Computed mutants of a nanobody against large ribosomal subunit protein uL22

Target, large ribosomal subunit protein uL22: MQVKAEARYIRVSPQKARLVVDLIRGQQAGKALTTLRTTNKRIAPTVEKVLQSAIANATNRNENVDVDQLFVTEAYVNEGPRMKRVRPAPMGRAYRYQRRLAHIVIKVTEKEA
Starting nanobody, with residues numbered sequentially along the chain: QVQLVESGGGLVQPGGSLRLSCVDSRSSSNILFRNWYRQAPGKERELVAALSSGGRAYYADSVKGRFTISRDNAKNTVYLQMRDLKPEDTAVYYCNLFLRGYSEDDPWGQGTQVTVSS

All structures and outcomes here are computed, not measured, and because they are model predictions, experiments could show different binding.

The first mutant makes two replacements in the starting nanobody, L32->Q and F98->Y. Relative to the parent, the pair seems to disfavor complex formation with the target, by a plain predicted margin. In the parent, L32 in CDR1 packs against the target's T59, while F98 in CDR3 packs against the target's L33, Q52 and I55. With both changed, the model finds no placement it can trust, so no new contacts can be read. Added polarity in these two greasy side chains may be the problem, but the pair doesn't show which matters more. The parent stays as it was.

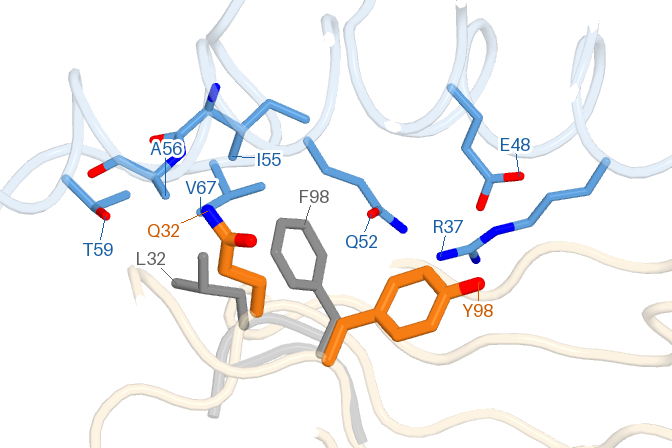
L32->Q and F98->Y laid onto the parent's pose, with old side chains gray, new ones orange and target residues including Q52, I55 and T59 blue. Only one of the repeated predictions is pictured each time, with dashes for its possible hydrogen bonds; the text goes by what most predictions agree on, which may be fewer bonds.

The next mutant combines R56->G in CDR2 with G101->N in CDR3. In this binder, the pair is predicted to boost binding, and by a large margin. R56 packs its side chain on the target's D68; G56 has no side chain to offer, but its backbone hydrogen-bonds to that same D68. N101 only grazes the target's N60, where G101 had no steady contact, and the neighboring binder residue R100 now packs on N60 too. The closer backbone contact and the added CDR3 contacts may both help, but the two replacements aren't separated. Both are carried forward into the new parent.

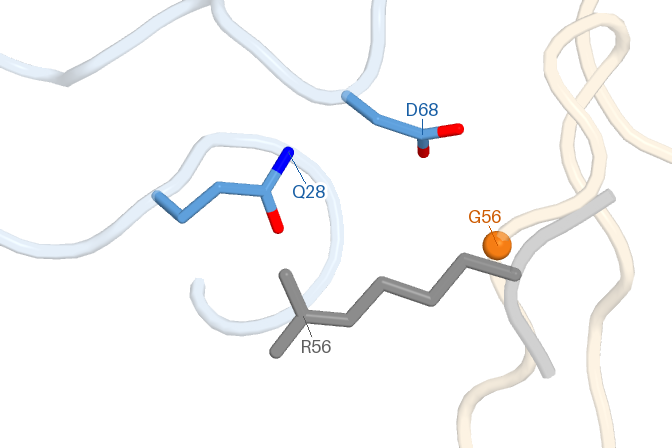
R56->G beside the target's Q28 and D68.

S103->G is a single replacement in CDR3. It makes predicted binding weaker, by a plain margin. Neither S103 nor G103 keeps a steady contact with the target, so the interface doesn't explain the loss. Glycine is more flexible than serine, and a looser loop is one possible reason. S103 stays in the parent.

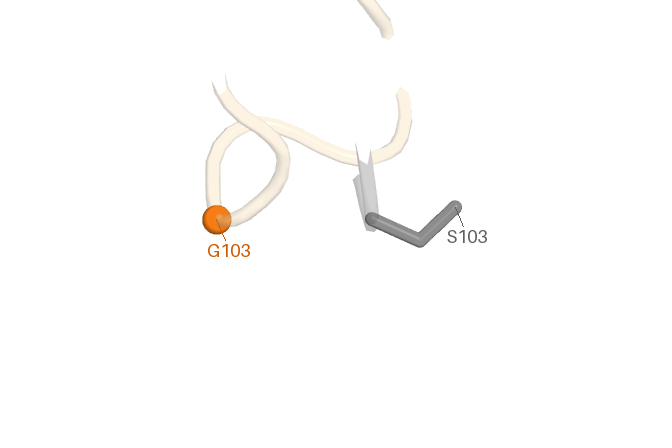
S103->G, with the parent binder laid onto the mutant's pose and no target residue close enough to be drawn.

R34->M changes a CDR1 residue. Against the parent, it likely loses on binding, again by a plain predicted margin. The long charged side chain becomes an uncharged one, but neither version touches the target steadily. The contacts therefore give no reason for the result. R34 is kept.

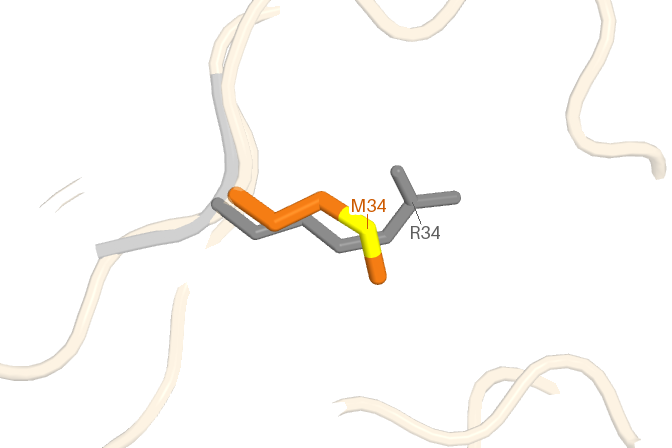
R34->M, with no target residue close enough to be drawn.

Three replacements in CDR2 come together here: S52->T, G55->D and Y59->F. The interface with the target after these changes is plausibly less stable, and the predicted drop is large. In the parent, S52 hydrogen-bonds to the target's D68, G55 lightly touches D68, and Y59 lightly touches the target's T34. The mutant has no dependable modelled pose. D55 would bring a negative charge toward the already negative D68, so repulsion is a reasonable suspicion, though the other two replacements can't be cleared. None is kept.

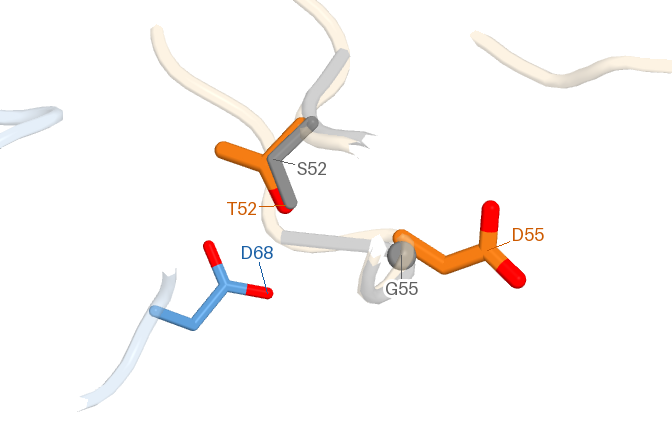
S52->T and G55->D laid onto the parent's pose near the target's D68.

This mutant joins R34->M and S103->G, both seen above, with Y102->R in CDR3. Predicted binding after the three replacements is stronger, by a plain margin. M34 and G103 still make no steady contact. Y102 had none in this parent either, whereas R102 reaches the target's Q52 and A56, if only lightly. Since R34->M and S103->G each look unfavorable alone in the same parent, Y102->R probably supplies much of the gain, perhaps through its longer, polar reach. It isn't tested alone, however, and the three may depend on one another. All three are carried forward.

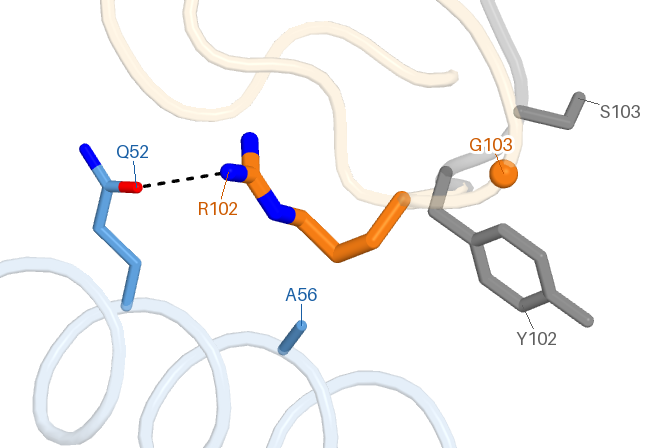
Y102->R and S103->G near the target's Q52 and A56.

L32->R, F33->V and Y59->Q are made together, two in CDR1 and one in CDR2. Relative to the parent, the set seems to disfavor complex formation with the target, with a large predicted loss. L32 packs on the target's A56 and T59, F33 on its G30, L33 and V67, and Y59 brushes its T34. After the changes the binder can't be placed reliably. A charged side chain at 32 and a smaller one at 33 would both be expected to weaken greasy packing, but the share of each replacement is unknown. The parent is unchanged.

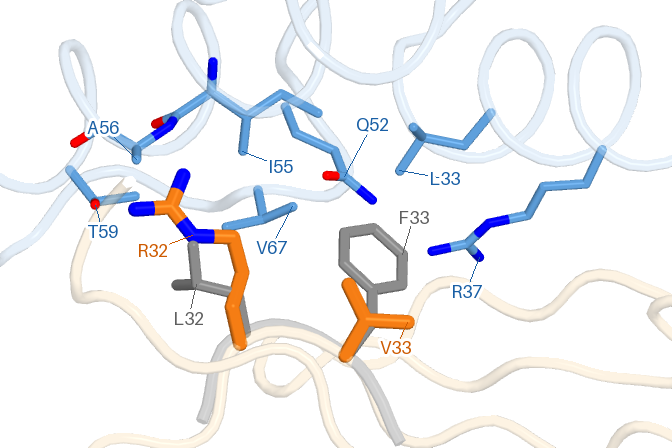
L32->R and F33->V laid onto the parent's pose, among target residues including L33, A56, T59 and V67.

Next come S52->G and Y58->L in CDR2, with F98->H in CDR3. In this binder, the combination is predicted to reduce binding, by a large margin. S52 hydrogen-bonds to the target's D68. Y58 hydrogen-bonds to the target's Q28 and D68 and also packs on Q28, G30 and K31. F98 packs on the target's Q52 and I55. The mutant yields no pose worth reading. Glycine and leucine lack the side-chain hydroxyls of S52 and Y58, a likely cost beside D68, while the more polar H98 may add its own. The parent keeps all three original residues.

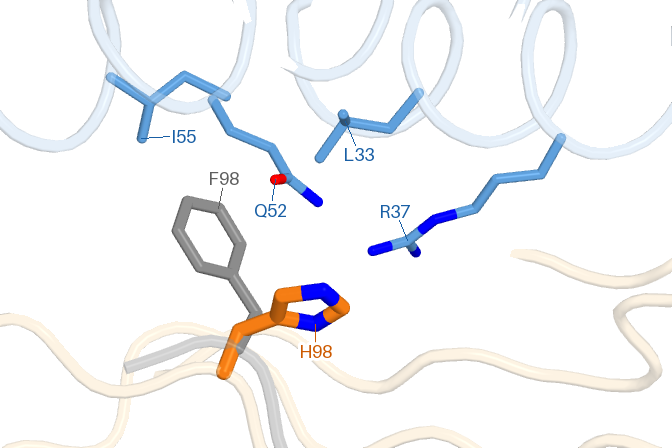
F98->H laid onto the parent's pose, beside target residues including L33, Q52 and I55.

F98->L is made by itself. It makes predicted binding weaker, and the drop is large. This time the modelled pose can be read: L98 still packs on the target's Q52 but no longer on I55. Leucine is greasy too, so greasiness alone appears insufficient; the larger aromatic ring of F98 probably fills this spot better. F98 remains.

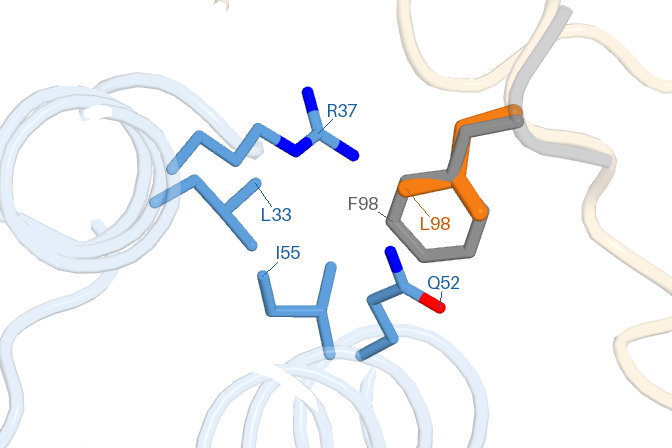
F98->L beside the target's L33, R37, Q52 and I55.

Here N35->Q in CDR1 accompanies F98->H and R102->Q in CDR3. Against the parent, the trio likely loses on binding, by a large predicted margin. N35 hydrogen-bonds to the target's R37, F98 packs on Q52 and I55, and R102 lightly touches Q52 and A56. None of these contacts can be followed into the mutant, whose pose is uncertain. Q35 keeps the amide but is longer, H98 is more polar than phenylalanine, and Q102 gives up a positive charge. Any of these could hurt, and the result doesn't apportion the blame. The parent carries on.

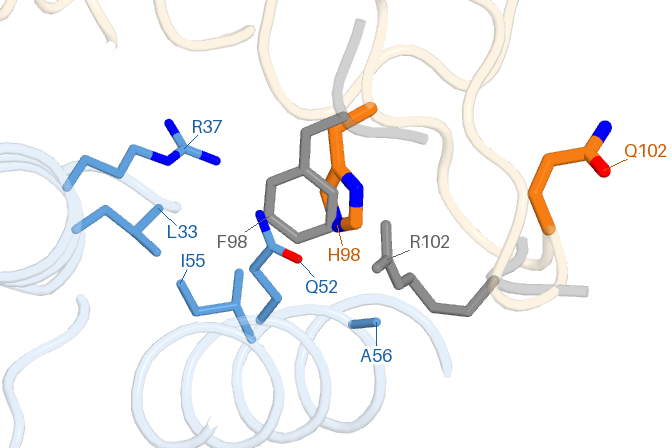
F98->H and R102->Q near target residues including Q52, I55 and A56.

Three CDR3 replacements follow: F98->H, R100->K and R102->P. The interface with the target after them is plausibly less stable, with a large predicted loss. R100 packs on the target's T59, N60 and E63 and forms a salt bridge with E63; F98 and R102 make the contacts just described. The mutant's placement is too uncertain to compare. K100 retains the positive charge, so losing the ring at 98 or the long charged side chain at 102 may matter more, but that is only an inference. All three are dropped.

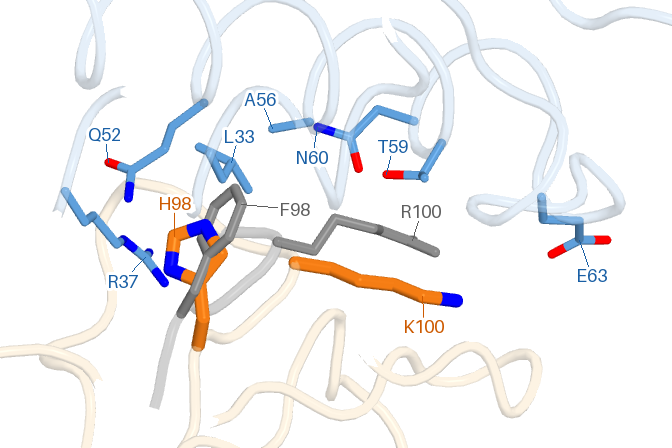
R100->K and F98->H near target residues including Q52, T59, N60 and E63.

A50->F and S53->F in CDR2 are combined with R100->Y in CDR3. Predicted binding after these replacements is weaker, by a large margin. A50 lightly touches the target's R37, S53 lightly touches its V67, and R100 makes the packing and salt bridge to E63 already noted. No trustworthy pose emerges. Y100 can't carry the positive charge that pairs with E63, and two bulky rings in CDR2 could crowd the interface. Which effect dominates is unresolved, and the parent stands.

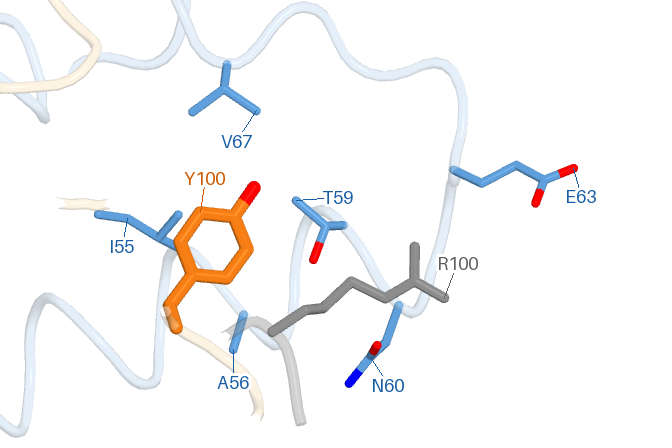
R100->Y near target residues including T59, N60 and E63.

A50->G trims one small CDR2 side chain. Relative to the parent, it seems to disfavor complex formation with the target, and the predicted loss is large. A50 has only a light contact with the target's R37, and the mutant has no reliable pose to set against it. So slight a contact doesn't readily account for so big a drop; glycine's extra flexibility may contribute. A50 is retained.

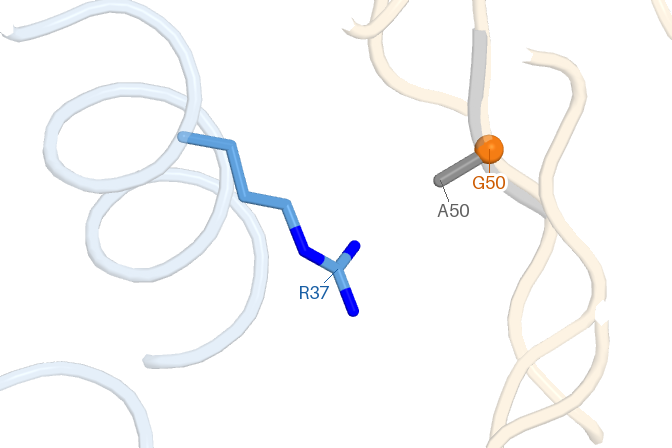
A50->G laid onto the parent's pose beside the target's R37.

D105->P changes a residue late in CDR3. In this binder, it is predicted to boost binding, by a plain margin. Neither D105 nor P105 holds a steady contact with the target, so any benefit is indirect. Proline is more rigid than aspartate, which might steady the loop. P105 joins the parent.

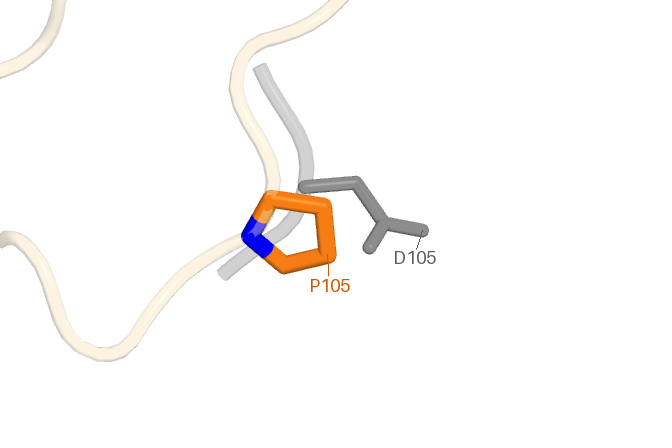
D105->P, with no target residue close enough to be drawn.

R100->T is tested alone. It makes predicted binding weaker, by a large margin. In this parent, R100 packs on the target's T59 and N60 and hydrogen-bonds to N60. T100 only skims A56, T59 and N60. The shorter, uncharged side chain probably can't replace arginine's reach. R100 stays.

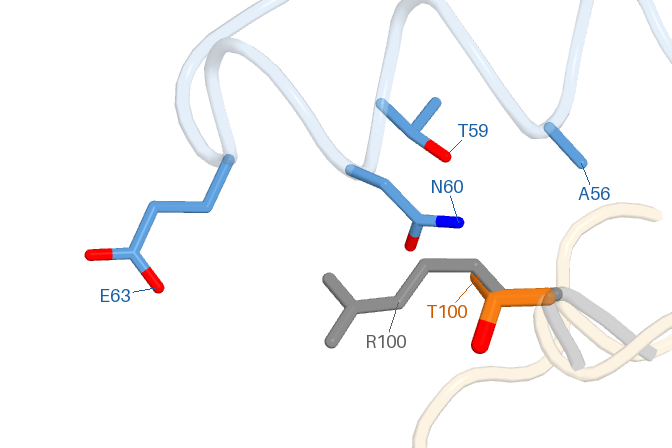
R100->T near the target's A56, T59, N60 and E63.

R100->K and R102->L are paired. Against the parent, they likely lose on binding, by a plain predicted margin. K100 still packs on the target's T59 and N60, and its side chain hydrogen-bonds to the backbone of T59 instead of to N60. R102 hydrogen-bonds to the target's Q52 and packs on A56; L102 packs on the target's S53 and A56 without that hydrogen bond. Losing a polar partner for Q52 may explain part of the deficit, though lysine's share is unclear. Both arginines remain.

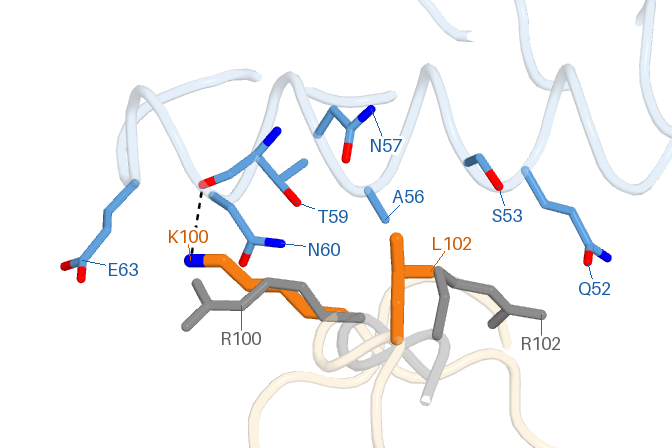
R100->K and R102->L near target residues including Q52, A56, T59 and N60.

The best design overall is therefore the parent carrying R34->M, R56->G, G101->N, Y102->R, S103->G and D105->P, predicted to bind far better than the starting nanobody: QVQLVESGGGLVQPGGSLRLSCVDSRSSSNILFMNWYRQAPGKERELVAALSSGGGAYYADSVKGRFTISRDNAKNTVYLQMRDLKPEDTAVYYCNLFLRNRGEPDPWGQGTQVTVSS

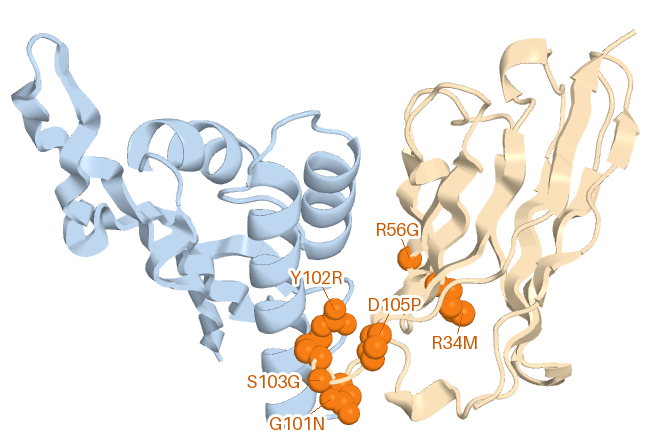
The whole final complex, with the target pale blue, the binder pale orange and the side chains that differ from the start as orange spheres.

For this target, the predictions favor a greasy center with polar contacts around it. The clearest single lesson is F98: it packs on the target's L33, Q52 and I55, and even leucine costs much of the predicted binding. Tyrosine and histidine also do poorly there, though only alongside other changes. L32 and F33 appear to want greasy side chains against A56 and T59, and against G30, L33 and V67, but they too are tested only in groups.

At binder position 100, a long, positively charged side chain is favored near T59 and N60; threonine alone fares much worse, and lysine is unproven. Arginine at 102 suits Q52 and A56 in the best design. Near the target's D68, the predictions favor S52, Y58 and the backbone of G56, and give reason to avoid added negative charge. N35 and Y37 offer hydrogen bonds to the target's R37, and A50 is best left alone. Residues without contacts still count: P105 helps, while M34 and G103 look unfavorable singly yet belong to the best combination.